Designing a minibinder against arsenate-mycothiol transferase ArsC2

The target, ArsC2, has the sequence MRKLKVLFLCTGNSCRSVMGETQLRHIAGDRFEVHSAGTSPKGINPIARQVLEETGVDTDGIRSKHLSEFLESEIDYAIIVCDDAAESCPRAWPGLRNKLLWPFEDPPAFPGTEAEKLNKFREVRDAIRQRLTSWVAELEASGAFEQK

The starting binder, 64 residues long, has the sequence QSREELERELAELNKRFRRATDIHYKAGKALKGSMPEVMEALSDITDAMVLLVLEIKRRIRAAQ

A model of the two together, with the target as the first chain:
Amino acid sequence: MRKLKVLFLCTGNSCRSVMGETQLRHIAGDRFEVHSAGTSPKGINPIARQVLEETGVDTDGIRSKHLSEFLESEIDYAIIVCDDAAESCPRAWPGLRNKLLWPFEDPPAFPGTEAEKLNKFREVRDAIRQRLTSWVAELEASGAFEQK
Amino acid sequence: QSREELERELAELNKRFRRATDIHYKAGKALKGSMPEVMEALSDITDAMVLLVLEIKRRIRAAQ
């Protein structure tokens, strides 16, 4: 059975797209080959890594990448997690089969104390996990993992 | 053209492509929809760079 290839996209590839990558790999890494990239990579946000590790998700080896690393890849789903990346994602991408727009709040941009920002990171982490869990169930119900 | 020459060209093109996508983002933030023709031209440029990257990669594969 072939794994579906998923690419999470945001601008910085530092927080939300990394949360998508690591959480989908944790939930369903047997069914998906998962990656993330950005249009303007900024490095991994250390608070994003911290809150992911709180849940037991493996963050070893994650890095911020430019989308140019994936231009030759056949991508079954590109999941864009912020509105800015939707506008700057190249339209001429031959291997991209499906593009999904799932905008989430930007935790680093949240105004507030350090404790309030940390809680926002956790909220977005959990919102992404919930959306991924629902989406995997939708794909299973539609027969996406059945042999063709 | 040798594989080594193509790999140097790819490295340079990727450097410029990174810059172009970064400029696209920054221009979008600065202009806030006020100059849609500029944003369209920047999108045309990044689209063209994707095709160039893919062509150079194709040539590198053929040089092996």

The target site combines helical residues (Leu67, Ser68, Glu69, Asp84, Glu87, Ser88) with loop residues (Thr39, Ser40, His66, Leu71, Glu72, Pro90, Arg91, Ala92, Pro94). The binder's first helix lies along target Thr39, His66 and Ser88, while its second covers target Leu71, Glu72 and Pro90 to Pro94. All structures and binding effects here, however plausible, are computed predictions, not measurements. Each design mutates the running best, initially the starting binder.

Binding of the target after Asp47Met is predicted to deteriorate. On the binder's second helix, Asp47 forms a salt bridge with target Arg91, packs against Arg91 and Ala92, and hydrogen bonds to their backbone. Methionine retains only the packing on Ala92, presumably because it has no carboxylate to satisfy these polar partners.

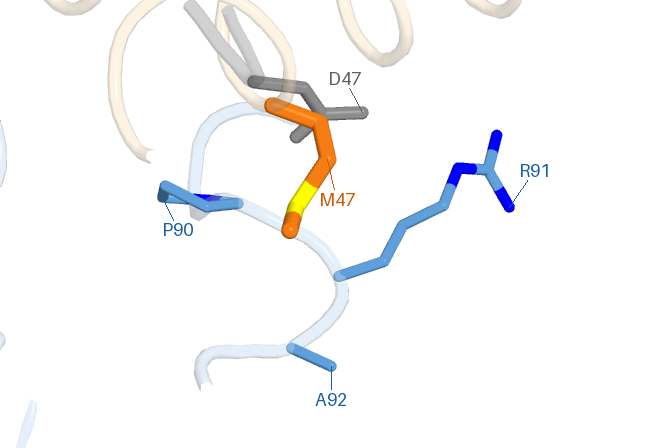
Asp47Met beside target Pro90, Arg91 and Ala92, with the old side chain gray, the new one orange and target residues blue. Dashes in these pictures mark polar contacts in a single prediction; only those that persist from model to model count as bonds in the text.

With Arg18Ser/Glu40Gln/Asp44Tyr in place, the modelled binder engages the target less well than the running best does. Serine still packs on target His66, but neutralizing binder positions 40 and 44 removes their salt bridges to target Arg91, and binder Asp47 stops packing on that arginine. The blame cannot be assigned to any one mutation.

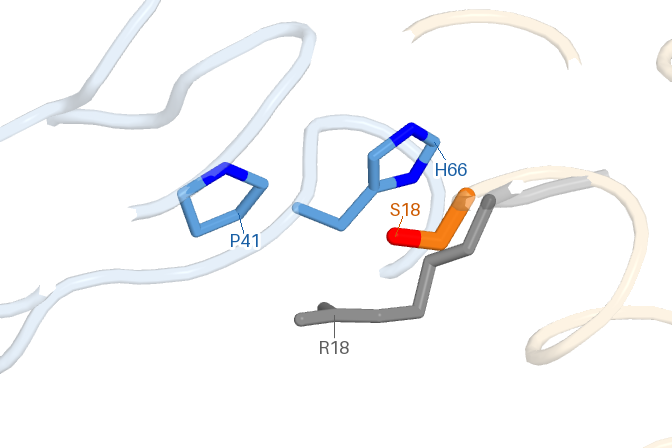
Arg18Ser with target Pro41 and His66.

Relative to the running best, Asn14Asp gives a better predicted binder. The asparagine, on the first helix, only grazes target Ser68, whereas aspartate hydrogen bonds to it. A carboxylate is a stronger acceptor than an amide of the same size, which may explain the gain. Binder Thr21 also picks up packing on target His66. This design becomes the running best.

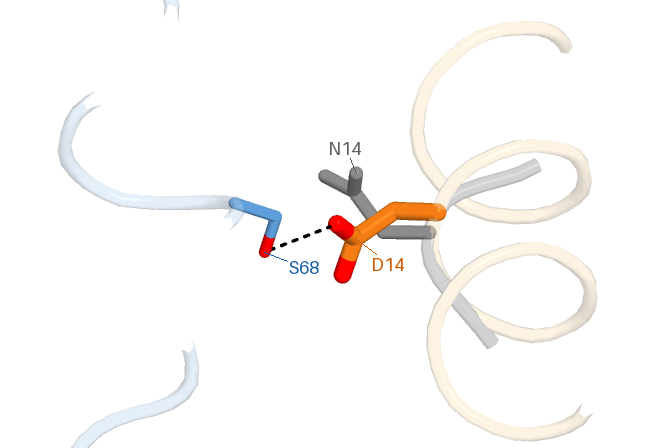
Asn14Asp with target Ser68.

As far as predicted binding goes, Arg18Gln is detrimental. In the running best, binder Arg18 both packs on target His66 and hydrogen bonds to target Ser68. Glutamine keeps the packing but loses the bond, perhaps because it is too short to do both jobs.

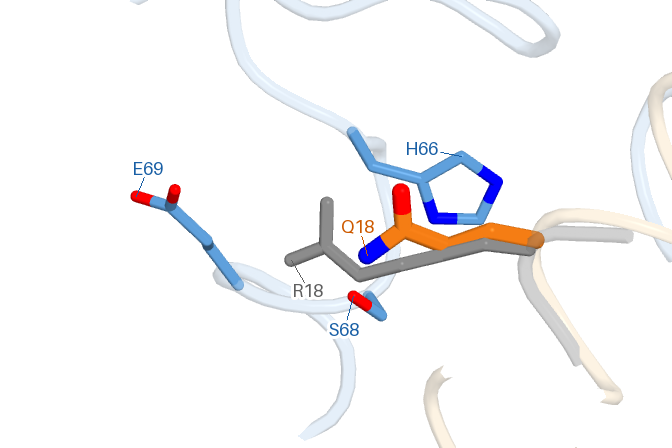
Arg18Gln with target His66, Ser68 and Glu69.

Computed binding strength for Phe17Met/Arg18Asn/Thr21Tyr seems far lower than for the running best. These mutations replace much of the first helix's contact face: Phe17 rests on target His66, Leu67, Ser68, Leu71 and Pro90, Arg18 reaches target His66 and Ser68, and Thr21 hydrogen bonds to target His66 and the Thr39 backbone. A bulky tyrosine may not fit where threonine sits, but the variant cannot be placed reliably on the target, so its contacts are unknown.

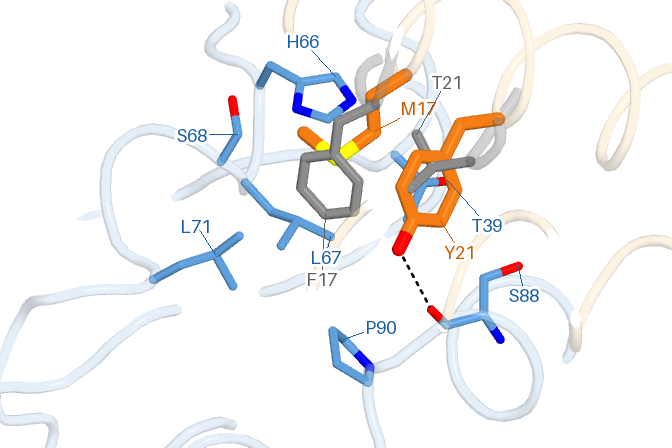
Phe17Met and Thr21Tyr with target Thr39, His66, Leu67, Ser68, Leu71, Ser88 and Pro90.

Binding after Arg18Glu is expected to deteriorate sharply. Glutamate still packs on target His66 but loses the hydrogen bond to Ser68. Binder Asp14 also loses its bond to that serine, and binder Thr21 its packing on the histidine. Repulsion is a plausible cause, since the new negative charge lies near both binder Asp14 and target Glu69.

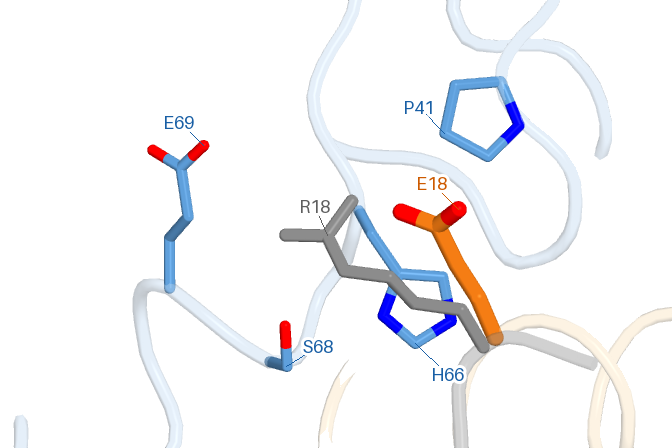
Arg18Glu with target Pro41, His66, Ser68 and Glu69.

With Asp22Glu/Tyr25Phe/Ser43Tyr in place, the target is predicted to be engaged less well than by the running best. Lengthening binder Asp22 costs its hydrogen bond to target Ser40, while phenylalanine preserves the packing on target Thr11 and Asp84. Binder Tyr43 packs on target Glu87 and Arg91, which the serine only brushed, and both it and binder His24 gain hydrogen bonds to the Glu87 backbone. Added contacts need not make a better design.

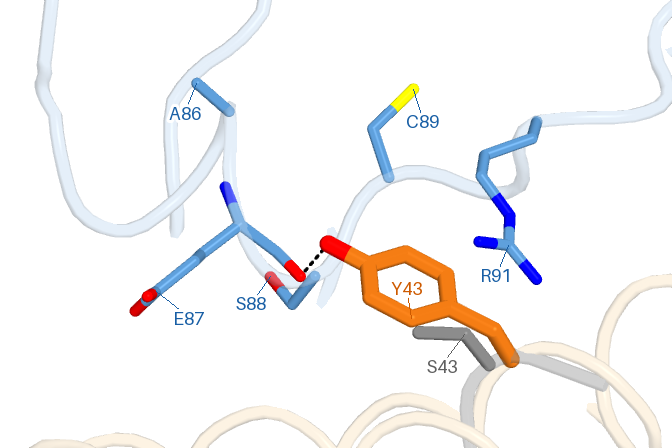
Ser43Tyr with target Ala86, Glu87, Ser88, Cys89 and Arg91.

Relative to the running best, Asp14Arg makes a much poorer binder in the model. The hydrogen bond to target Ser68 gives way to a glancing contact, and a new salt bridge from binder Lys57 to target Glu72 does not compensate. Taken with the asparagine result, this suggests that position 14 needs a short, strong acceptor.

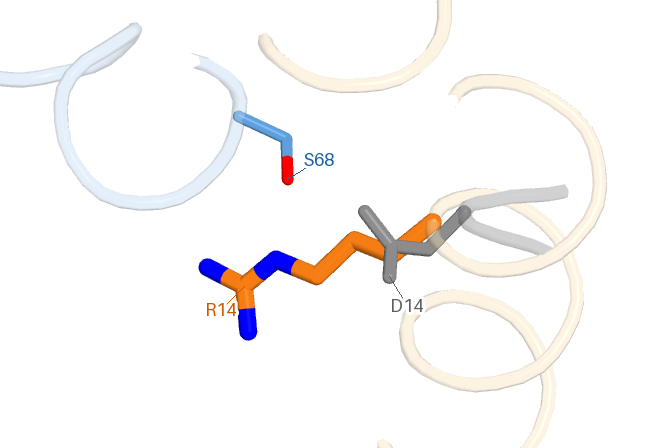
Asp14Arg with target Ser68.

For predicted binding, Tyr25Phe/Leu51Tyr/Arg61Tyr is detrimental. The binder's new Phe25 still packs on target Thr11 and Asp84, and its Tyr51 on target Ala92. The clearest change is at the end of the second helix, where Arg61 formed a salt bridge with target Glu72 and tyrosine finds no stable partner. That loss is a likely contributor, though it is not tested alone.

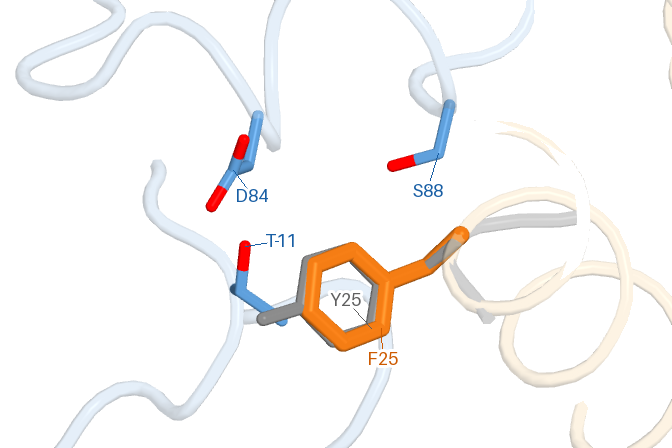
Tyr25Phe with target Thr11, Asp84 and Ser88.

Computed binding strength for Lys57Ala seems higher than for the running best. Lysine and alanine both pack on target Glu72, so the contacts do not explain the gain. Alanine may help by favoring the helix and replacing a flexible side chain that formed no steady salt bridge. Lys57Ala joins Asn14Asp in the running best.

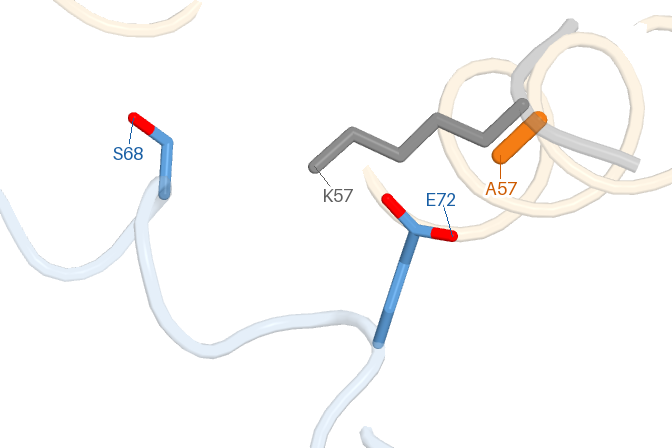
Lys57Ala with target Ser68 and Glu72.

Binding after Tyr25Gly is predicted to remain comparable. Removing the ring gives up packing on target Thr11 and Asp84 and leaves only a faint contact with target Ser88. Meanwhile binder Met39 settles against target Glu87, and binder Thr46 against target Pro90, possibly offsetting the loss. The running best keeps its tyrosine.

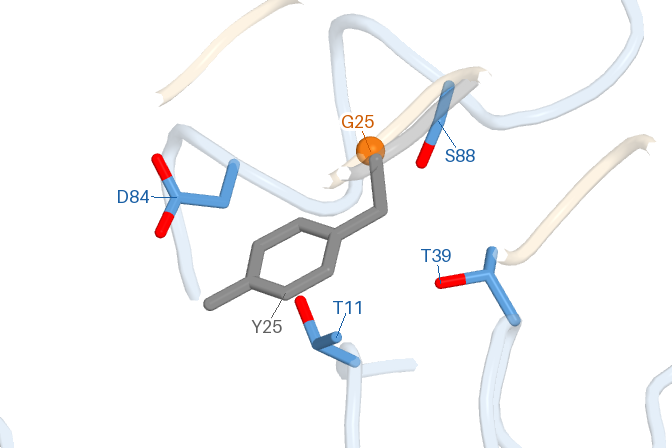
Tyr25Gly with target Thr11, Thr39, Asp84 and Ser88.

With Ile45Thr in place, the modelled binder engages the target about as well as the running best does. Neither side chain at this second-helix position makes lasting contact with the target, which fits the unchanged outcome. The mutation is not kept.

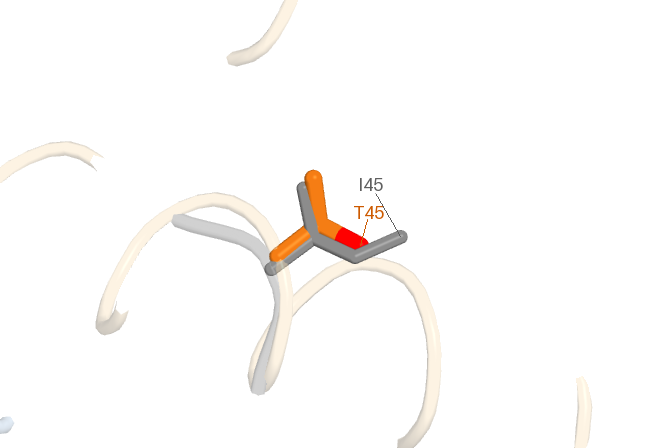
Ile45Thr, with no target residue close enough to be drawn.

Relative to the running best, Asp22Gly/Tyr25Ser/Leu54Ala gives a far poorer predicted binder. Glycine loses the hydrogen bond to target Ser40, and alanine scarcely reaches the surface of target Leu71, Glu72 and Pro94 that leucine covered. Binder Phe17 also lets go of target Pro90, and binder Arg18 loses its bond to target Ser68. Serine does hydrogen bond to target Thr39 and Ser88, and binder Thr46 and Leu51 gain packing on target Pro90 and Pro94, respectively, but trimming both helices apparently costs more.

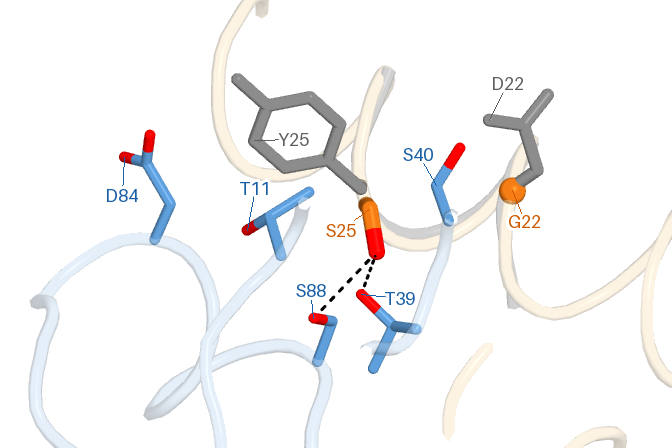
Tyr25Ser and Asp22Gly with target Thr11, Thr39, Ser40, Asp84 and Ser88.

As far as computed binding goes, Tyr25Gly/Thr46Met/Val53Ile is beneficial. The binder now gathers around target Ser88: the Gly25 backbone and His24 hydrogen bond to it, and Met46 packs on it where threonine had no steady contact. Isoleucine packs on target Leu71 as valine did, while binder Phe17 loses contact with target Pro90. Since Tyr25Gly alone was neutral, the gain seems to need at least one of its companions, perhaps methionine using the room left by the ring. All three mutations enter the running best.

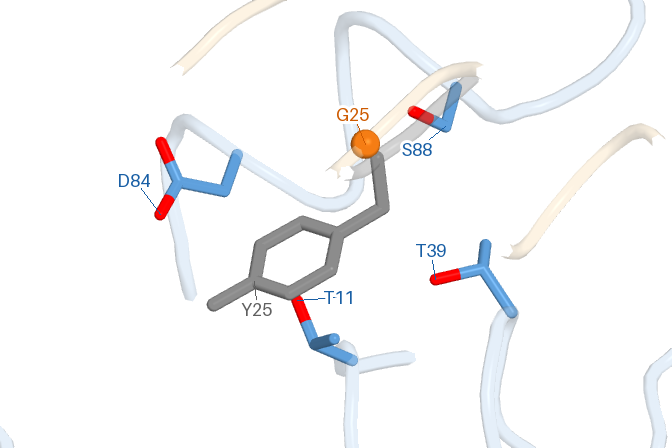
Tyr25Gly with target Thr11, Thr39, Asp84 and Ser88.

Predicted binding strength for Asp44Phe seems level with the running best. A salt bridge to target Arg91 becomes a slight touch, at no evident cost. Binder Glu40 and Asp47 also pair with that arginine, so this bridge may be redundant. The running best is unchanged.

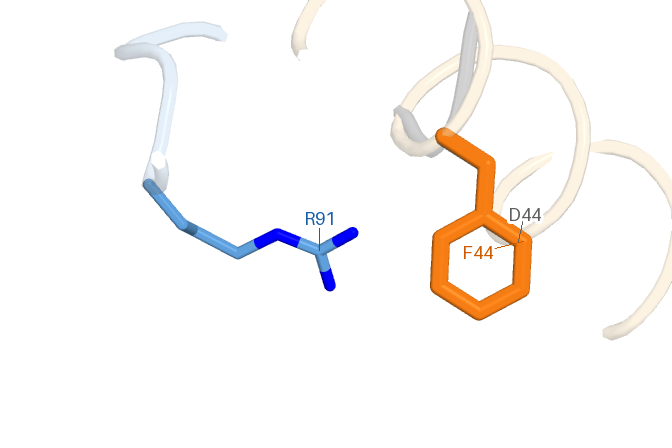
Asp44Phe with target Arg91.

Binding after Arg3Lys is expected to remain comparable. The swap preserves a positive charge near the binder's amino terminus, where neither residue makes steady contact with the target. It is not carried forward.

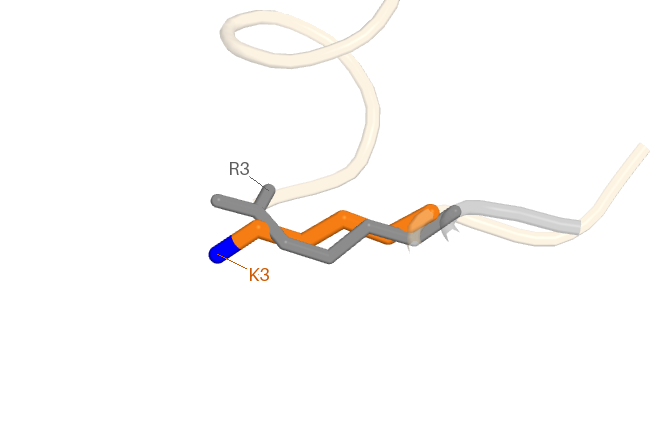
Arg3Lys, with no target residue near enough to be shown.

With Asp47Pro in place, predicted engagement of the target is far worse than for the running best. Proline removes the carboxylate that holds target Arg91 and the backbone of Arg91 and Ala92. Lacking an amide hydrogen, it may also distort the second helix, which would explain a heavier penalty than methionine's. The model finds no dependable bound arrangement.

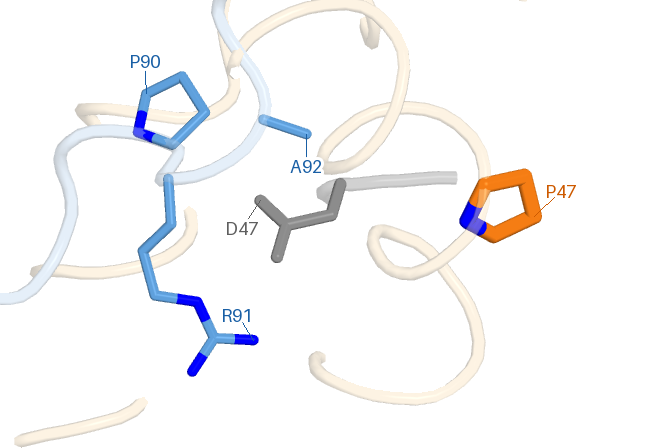
Asp47Pro, laid onto the earlier design's pose, with target Pro90, Arg91 and Ala92.

Relative to the running best, Met46Lys makes a poorer binder in the model. Methionine packs on target Ser88, whereas lysine merely skims target Glu87. Binder His24 also loses its hydrogen bond and packing with Ser88, suggesting that an uncharged side chain at position 46 supports this local arrangement.

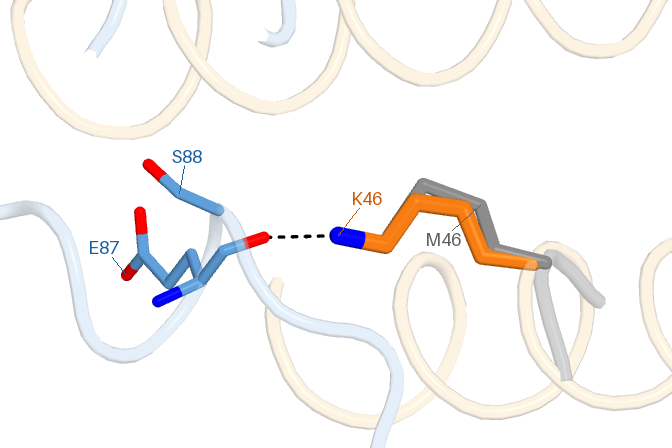
Met46Lys with target Glu87 and Ser88.

For computed binding, Ile23Phe/Gly25Arg/Ala27Val is detrimental. Binder positions 23 and 27 have no steady target contact before or after. Arginine packs on target Thr11 but gives up glycine's backbone hydrogen bond to target Ser88. That exchange may be responsible, though effects of the other mutations on the binder's fold cannot be excluded.

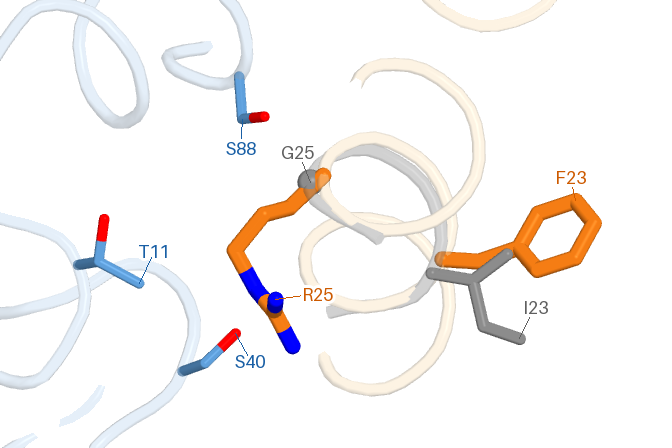
Gly25Arg and Ile23Phe with target Thr11, Ser40 and Ser88.

The best design overall carries Asn14Asp/Tyr25Gly/Thr46Met/Val53Ile/Lys57Ala. It is predicted to bind far better than the starting binder, with a confidently modelled interface, and its sequence is QSREELERELAELDKRFRRATDIHGKAGKALKGSMPEVMEALSDIMDAMVLLILEIARRIRAAQ

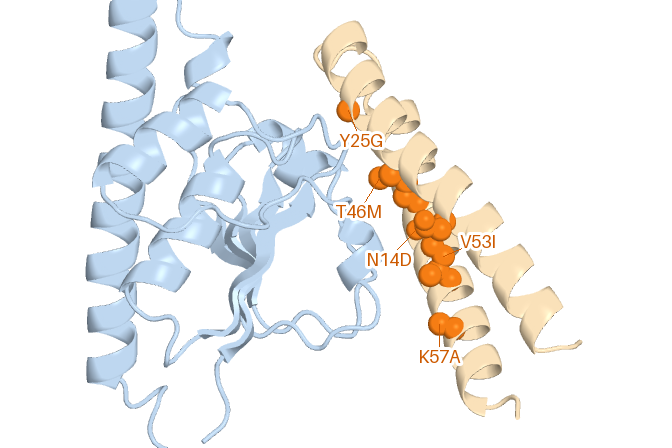
The final complex, with the target pale blue, the binder pale orange and side chains that differ from the start as orange spheres.

The predictions favor a binder with precise polar contacts on both helices. The clearest preferences are aspartate at 14 for target Ser68, arginine at 18 for target His66 and Ser68, and aspartate at 47 for target Arg91 and the adjoining backbone. Around target Ser88 they favor methionine at 46, together with binder His24 and Gly25. Position 57 does better with alanine than with lysine.

Binder Phe17 and Leu54 supply hydrophobic cover around target Leu71, joined by Val50 and Ile53. Binder Thr21, Asp22 and Arg61 supply polar contacts to target Thr39 and His66, Ser40, and Glu72, respectively. These look worth keeping, although none is tested alone, while binder positions 3, 44 and 45 tolerate the single mutations tried. The predictions argue against arginine at 14, a shorter or acidic side chain at 18, lysine at 46, and giving up the carboxylate at 47, especially for proline.